Chorismate mutase from the DPANN group presents a binder with an awkward mix of chemistry. The site is a stretch of helical surface made of leucines, isoleucines and phenylalanines, interspersed with acidic and basic side chains. A partner has to bury the greasy groups without paying too much for taking water away from the charged ones.

The target sequence: MLEKFRKKIDAIDRKIIFLLEERIKISINIGKFKKQNSLSIRDVNREKEIFSQITRKTSLDPNFIKQFYNLIFRFSRKIQK

The starting design, a 69-residue helical minibinder: MSQEQAIRLFLMAVRFMLQLFEVRAELAVARAEGEGSDSEERRERIRRLTEDATRLRAMIASLERELFS

Predicted structure:
């Protein structure tokens, strides 16, 4: 019984990782575009907008969402530089 | 650090963070169960889960230091 649920979570986690890989690919291209057009890497208003949209759509623990997206935003900025 | 290595470390940190979320959820359930006939088993489970959370937090912190140093 418990092992069946753990296998389902593992499958979901694999999908999450796949989607993050796709997000990273897009972030890399955004970085290239920003460099080519002399745009600032950090866009605080965009990050706030994304976070606001996500928190309105989810019932997950707000502290987890905050930690999760903080890591995502920090890494996105790193790979765009 | 190569971009490929940075991506691998980031995804590893995400995997640990997902595990930490699950451990925290299990801790909340175990603590909310309160007293009962199996209070020793409950305490042992809480101790194990607390240790797991500490290890996961340390691994995440270490990966973040490497990524963002």
């Amino acid at each position: 019984m418990l092992e069946k649920f753990r296998k389902k979570i593992d499958a979901i986690d694999r999908k999450i990782i796949f989607l993050l890989e796709e997000r990273i690919k897009i972030s890399i291209n955004i970085g290239k575009f920003k460099k080519q057009n002399s745009l600032s890497i950090r866009d605080v208003n965009r990050e706030k907008e994304i976070f606001s949209q996500i928190t309105r759509k989810t019932s997950l623990d707000p502290n987890f969402i905050k930690q999760f997206y903080n890591l995502i935003f920090r890494f996105s900025r790193k790979i765009q530089k | 650090m190569s971009q490929e290595q940075a991506i691998r470390l980031f995804l590893m940190a995400v995997r640990f963070m997902l595990q930490l979320f699950e451990v925290r959820a299990e801790l909340a359930v175990a603590r909310a169960e309160g007293e009962g006939s199996d209070s020793e088993e409950r305490r042992e489970r809480i101790r194990r889960l607390t240790e797991d959370a500490t290890r996961l937090r340390a691994m995440i912190a270490s990966l973040e230091r490497e990524l963002f140093s």

All the structures and binding effects described here were predicted by computer, and none was measured. A script chose the swaps in the binder, and each mutant was compared with the parent sequence, meaning the best design up to that point.

The first mutant changed leucine 11 to lysine and valine 14 to alanine, both in the binder's first helix. Leu11 had rested on the target's Ile17 and Glu21, and Val14 on its Leu20 and Phe68. Predicted affinity was higher, and this became the parent sequence. Lys11 kept the Ile17 contact and formed a salt bridge with Glu21, a natural fit for a carbon chain ending in a positive charge. Ala14 only grazed the target, but binder Phe10, Ala13 and Leu18 gained contacts, perhaps because a smaller residue let the helix settle closer. Either swap could have been responsible.

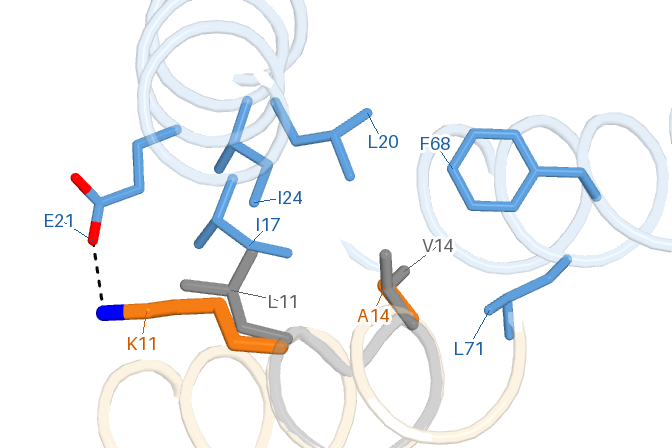
Leucine 11 to lysine and valine 14 to alanine, with old side chains gray, new ones orange, and target residues, including Ile17, Leu20 and Glu21, blue. These views use one predicted model apiece and draw its polar contacts as dashes; some don't hold up in repeat predictions, and the text doesn't count them.

Next came alanine 14 to valine with leucine 20 to isoleucine. Ala14 had lightly brushed the target's Ile17, Leu20, Phe68 and Leu71, and binder Leu20 had just reached its Gln67. This mutant was predicted to bind worse. Valine packed against the target, but the new contacts of binder Ala13 and Leu18 disappeared, as did a salt bridge from binder Glu26 to target Arg6. Ile20 made no lasting contact. The pattern suggests that valine propped the helix away.

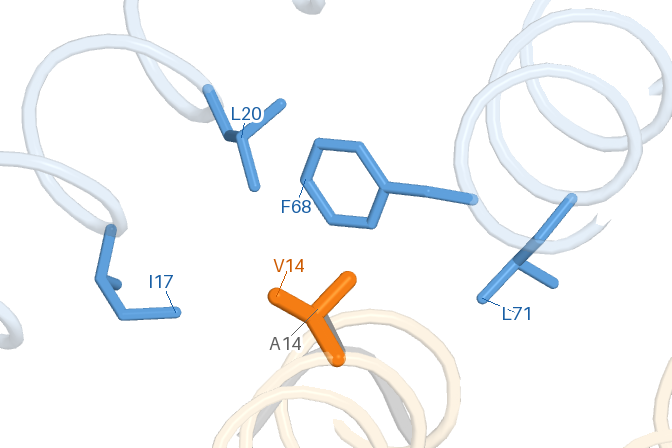
Alanine 14 to valine, beside target Ile17, Leu20, Phe68 and Leu71.

Phenylalanine 21 to asparagine was paired with aspartate 38 to proline. The ring had lain against the target's Leu60 and Phe64, while Asp38 sat in a loop off the interface. The pair was predicted to bind better, and both swaps joined the parent sequence. Asn21 retained only Phe64, and Pro38 stayed clear of the target. The contacts do not explain the gain, though proline may have stiffened the loop.

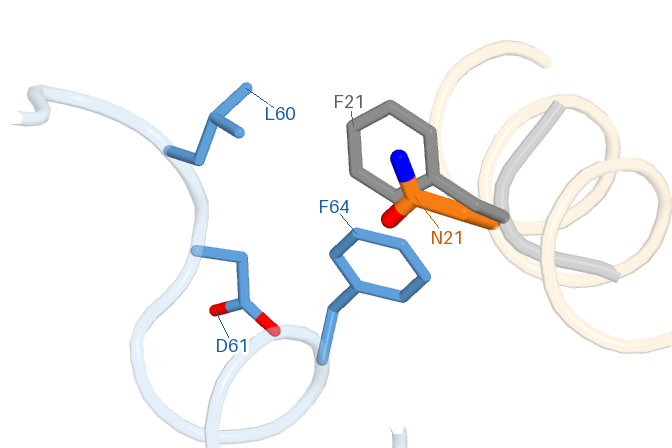
Phenylalanine 21 to asparagine, near target Leu60, Asp61 and Phe64.

Glutamate 22 to threonine shortened a side chain that leaned on target Ile9, while leucine 56 to tyrosine altered a second-helix position outside the interface. Predicted affinity was about the same, so neither was kept. Thr22 scarcely reached Ile9, and binder Leu18 picked up target Ile17, possibly an even trade.

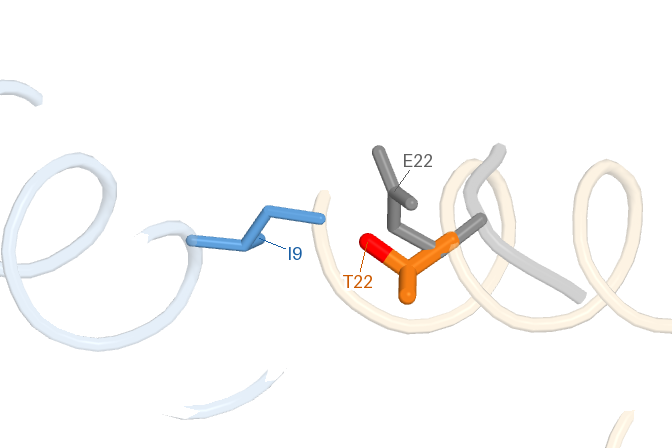
Glutamate 22 to threonine, next to target Ile9.

Another mutant combined alanine 14 to arginine with phenylalanine 68 to arginine. Ala14 faced hydrophobic surface, and binder Phe68, on the second helix, lay across the target's Leu71, Arg74, Phe75 and Lys78. Predicted affinity was far lower, and the binder could not be placed reliably. Plausibly one arginine forced a charge into a tight, oily space while the other met positive neighbors.

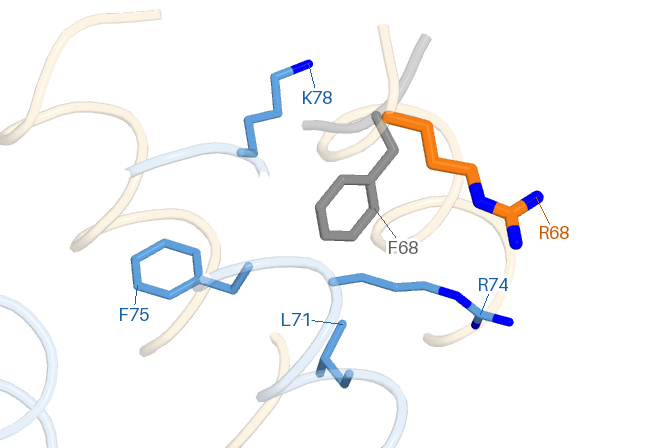
Phenylalanine 68 to arginine, with target Leu71, Arg74, Phe75 and Lys78.

Glutamine 3 to arginine came with threonine 50 to glutamate. Gln3 had touched target Ile79, and Thr50 had no regular partner on the target. The mutant was predicted to bind about as well, and the parent sequence stood. Arg3 added contact with target Ile28 and a hydrogen bond to the Ile79 backbone, but such bonds may earn little where water competes for them.

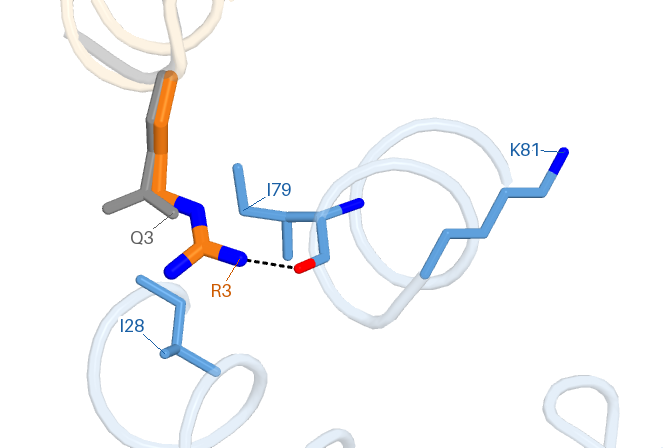
Glutamine 3 to arginine, near target Ile28, Ile79 and Lys81.

Glutamine 3 to lysine, again beside target Ile79, was tried with phenylalanine 68 to glycine, which removed the ring lying on target Leu71, Arg74, Phe75 and Lys78. The result was predicted to bind far worse. Lys3 preserved its contact, whereas Gly68 held on to nothing, and a new salt bridge from binder Glu64 to target Arg74 did not compensate. The missing ring was the likelier cause.

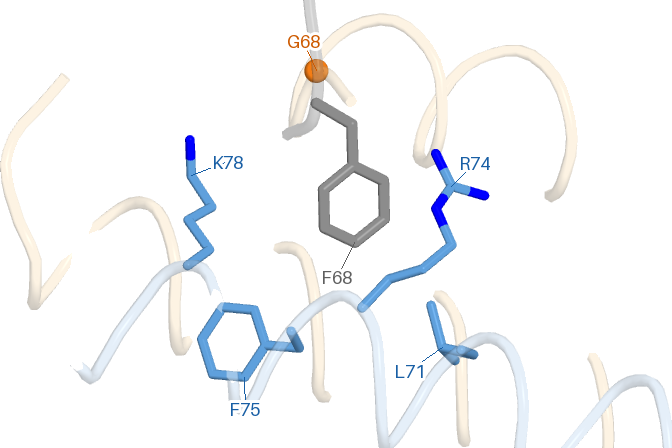
Phenylalanine 68 to glycine, opposite target Leu71, Arg74, Phe75 and Lys78.

Then glutamine 3 to aspartate accompanied isoleucine 7 to tyrosine. On the target, Gln3 had met Ile79, and Ile7 had nestled against Ile24 and Phe75. Predicted affinity was lower. Asp3 let go of Ile79, while Tyr7 kept isoleucine's partners and also reached target Glu21. The lost contact or the bulkier ring might account for the drop.

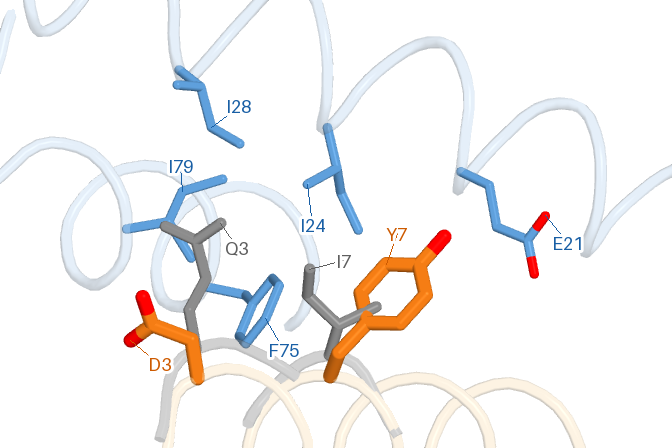
Isoleucine 7 to tyrosine and glutamine 3 to aspartate, with target Glu21, Ile24, Phe75 and Ile79.

The same positions, with the same original contacts, were changed by glutamine 3 to isoleucine and isoleucine 7 to tryptophan. This version was also predicted to bind worse. Ile3 held target Ile79 and Trp7 extended to target Glu21, but binder Ala6 came off target Phe75. Together, these two mutants hint that large rings fit poorly at position 7.

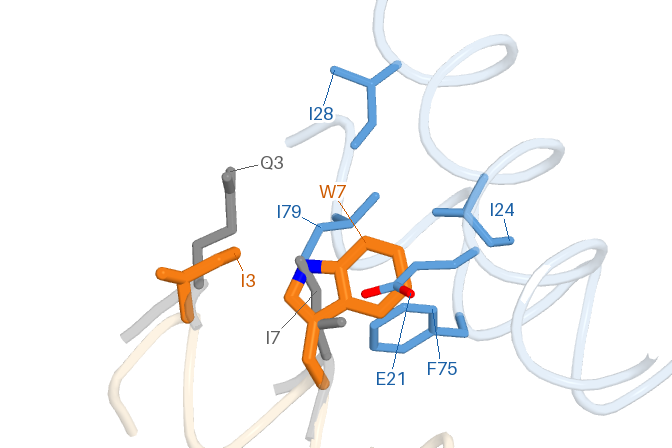
Isoleucine 7 to tryptophan and glutamine 3 to isoleucine, with target Glu21, Ile24, Phe75 and Ile79.

Alanine 14 to isoleucine was combined with methionine 17 to glutamine. Ala14 had made only glancing contacts, while Met17 lay along the target's Gln67, Phe68 and Leu71. Predicted affinity came out lower. Ile14 packed into the hydrophobic patch, but binder Ala13 lost target Leu71, as it had with valine, and Gln17 merely skimmed the surface. Extra bulk at 14 and polarity at 17 may both have hurt.

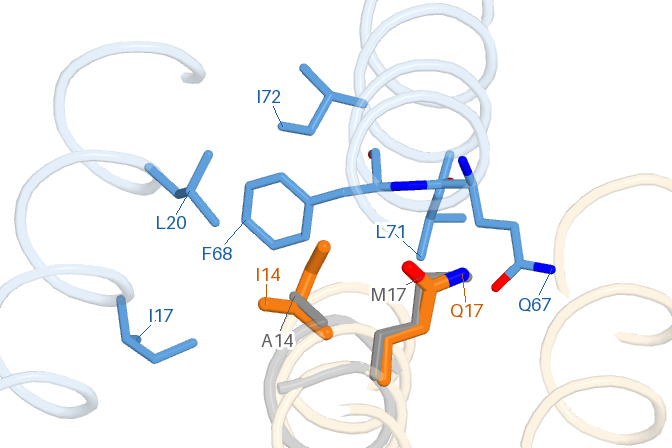
Alanine 14 to isoleucine and methionine 17 to glutamine, facing target Ile17, Leu20, Gln67, Phe68 and Leu71.

Alanine 13 to methionine and asparagine 21 to leucine altered residues touching target Leu71 and Phe64, respectively. The mutant was predicted to bind worse. Both new side chains kept those partners, and binder Glu64 even gained a salt bridge to target Arg74, so the contacts leave the loss unexplained.

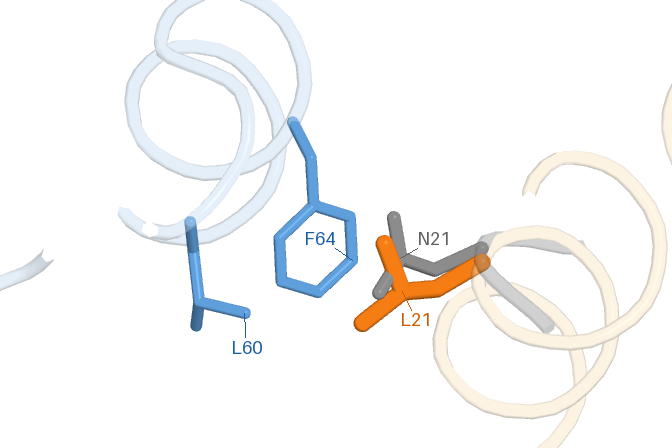
Asparagine 21 to leucine, beside target Leu60 and Phe64.

Isoleucine 7 to methionine went with glutamate 64 to glutamine. Ile7 had sat on target Ile24 and Phe75, and Glu64 had only brushed target Leu71. Predicted affinity was essentially unchanged, and the swaps were dropped. Met7 traded Phe75 for target Glu21, and Gln64 remained marginal. A flexible chain may be easier to accommodate at 7 than a ring.

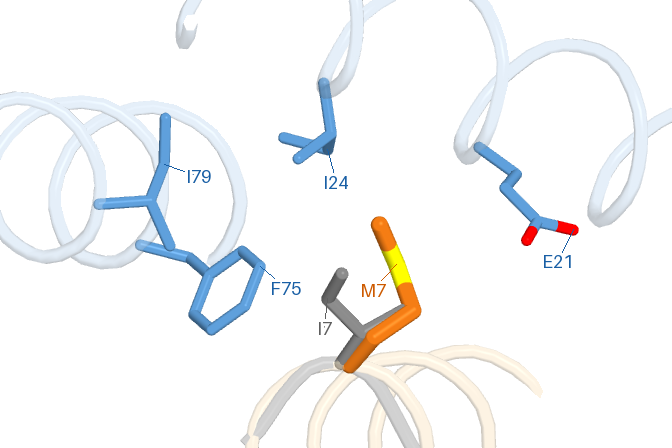
Isoleucine 7 to methionine, among target Glu21, Ile24, Phe75 and Ile79.

The next swaps were phenylalanine 10 to histidine and lysine 11 to leucine. Phe10 had been surrounded by the target's Leu20, Ile24, Leu71, Ile72 and Phe75, and Lys11 had paired with its Glu21. Predicted affinity was much lower, with no trustworthy model of the complex. Since the starting design had docked with Leu11, suspicion falls mainly on the polar histidine, although losing the salt bridge could have contributed.

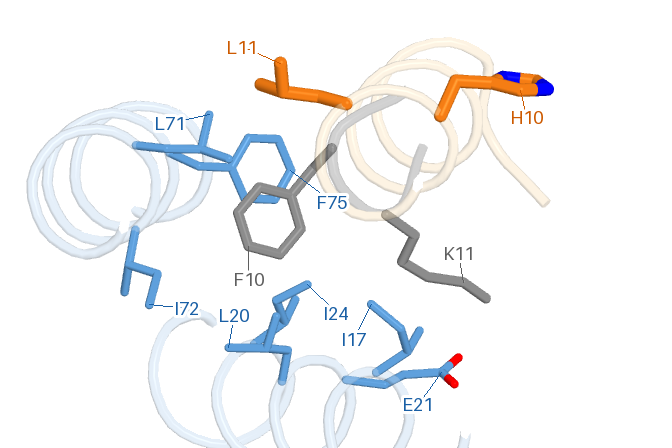
Phenylalanine 10 to histidine and lysine 11 to leucine, laid onto the parent's pose near target Leu20, Glu21, Ile24 and Phe75.

Lysine 11 to arginine was tested with leucine 67 to arginine. Lys11 had touched target Ile17 and Glu21, while Leu67 covered target Phe75 and made a backbone hydrogen bond to target Lys78. This mutant was predicted to bind far worse. Arg11 maintained the salt bridge, but Arg67 left the interface, and binder Ala6 and Ile7 also slipped off Phe75. Disrupted packing around that ring seems the best explanation.

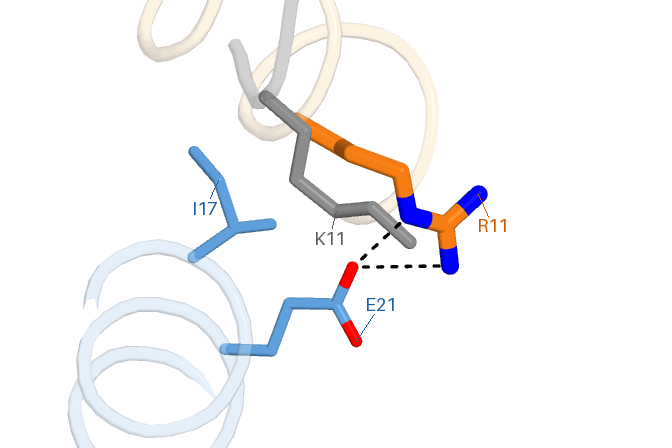
Lysine 11 to arginine, beside target Ile17 and Glu21.

Alanine 6 to arginine and lysine 11 to proline replaced a small residue on target Phe75 and the partner of target Glu21. Predicted affinity was far lower. Arg6 brought its charge close to the positive target Lys78, Pro11 could not form the salt bridge, and several other first-helix contacts vanished. Both repulsion and proline's tendency to distort helices were plausible causes.

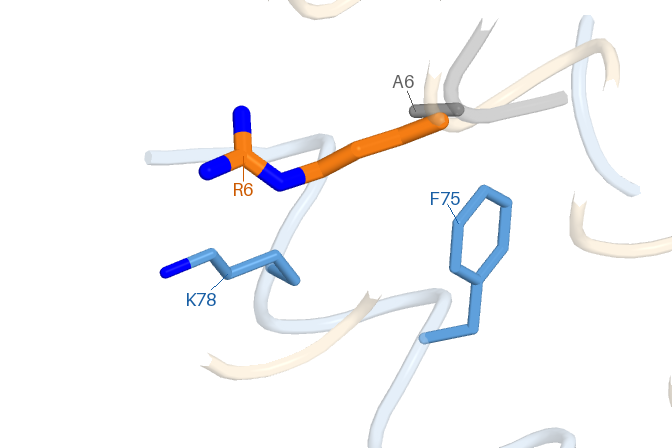
Alanine 6 to arginine, next to target Phe75 and Lys78.

Methionine 17 to glutamine returned alongside leucine 18 to glycine. Met17 had covered target Gln67, Phe68 and Leu71, and Leu18 had met target Asp13, Ile16 and Phe68. The pair was predicted to bind much worse, and no dependable binding arrangement emerged. The swaps probably stripped the hydrophobic cover from target Phe68, and glycine may also have loosened the helix.

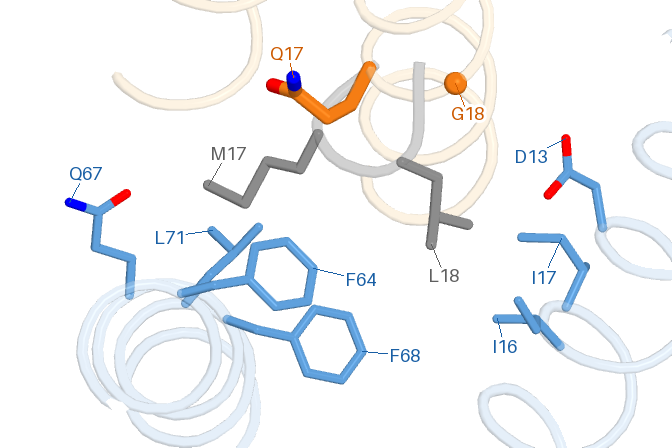
Methionine 17 to glutamine and leucine 18 to glycine, with target Ile16, Gln67, Phe68 and Leu71.

Phenylalanine 10 to tyrosine and phenylalanine 68 to leucine changed the ring in the target's hydrophobic pocket and the ring spanning its Leu71 to Lys78. Predicted affinity was lower. Tyr10 lost target Leu20 and Ile72, and Leu68 reached only target Arg74. The hydroxyl may have kept the ring from seating deeply, while leucine apparently lacked phenylalanine's breadth.

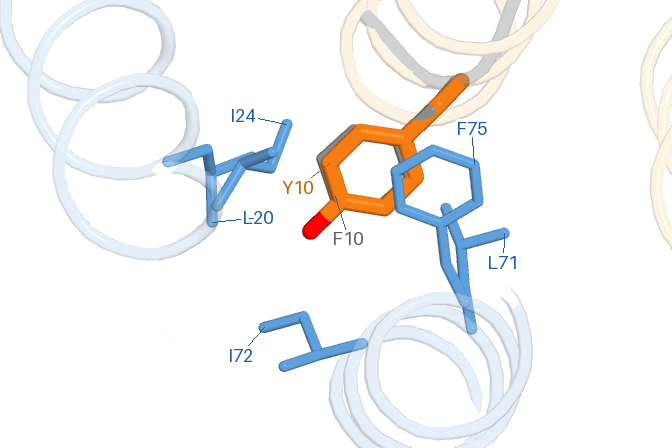
Phenylalanine 10 to tyrosine, among target Leu20, Ile24, Leu71, Ile72 and Phe75.

Phenylalanine 10 to alanine, in that same pocket, was paired with methionine 17 to leucine, over target Gln67, Phe68 and Leu71. The mutant was predicted to bind far worse. Leu17 kept all of methionine's partners, but Ala10 touched only target Phe75, which points to the emptied pocket as the main cost.

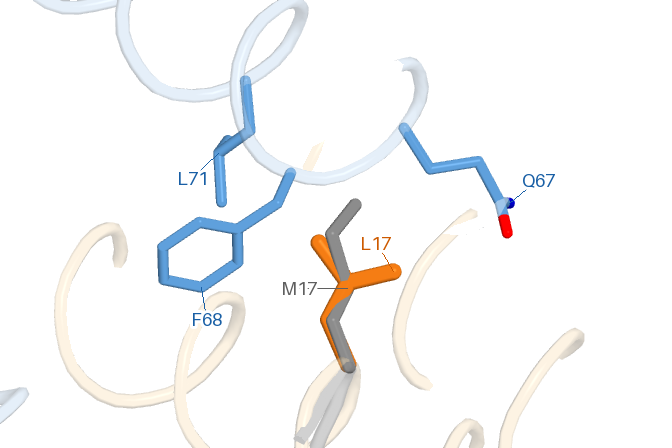
Methionine 17 to leucine, against target Gln67, Phe68 and Leu71.

The best design overall carried leucine 11 to lysine, valine 14 to alanine, phenylalanine 21 to asparagine and aspartate 38 to proline. Its predicted affinity was higher than the starting design's, and its interface was modelled with confidence.

The final sequence: MSQEQAIRLFKMAARFMLQLNEVRAELAVARAEGEGSPSEERRERIRRLTEDATRLRAMIASLERELFS

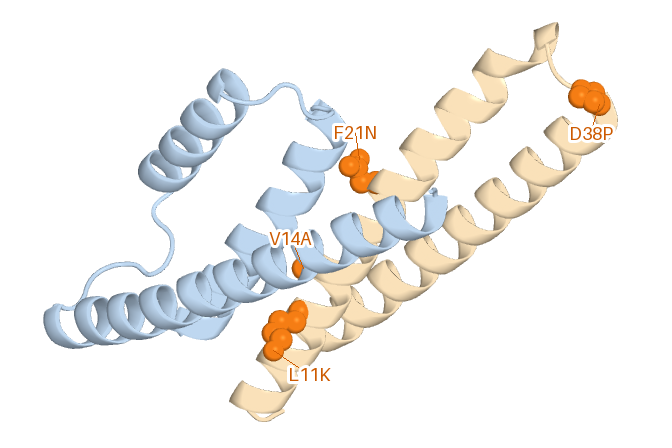
The whole final complex, with the target pale blue, the binder pale orange, and side chains that differ from the start as orange spheres.

For this target, the predictions favor a binder anchored by hydrophobic side chains: Phe10 in the pocket, Met17 and Leu18 over the target's Phe68, and the binder's own Leu67 and Phe68 against the target's Phe75. Around those anchors, they favor alanine at 6 and 14, a medium nonpolar chain at 7, and lysine at 11 to pair with target Glu21. Position 21 did not need a ring, and positions 3 and 22 tolerated some change.

Because swaps came in pairs, these preferences remain inferences. The predictions argue against shrinking the anchors or making them polar, adding bulk at 7 or 14, putting proline or glycine in the contact helices, and placing arginine at 6, 67 or 68, near the target's positive Lys78.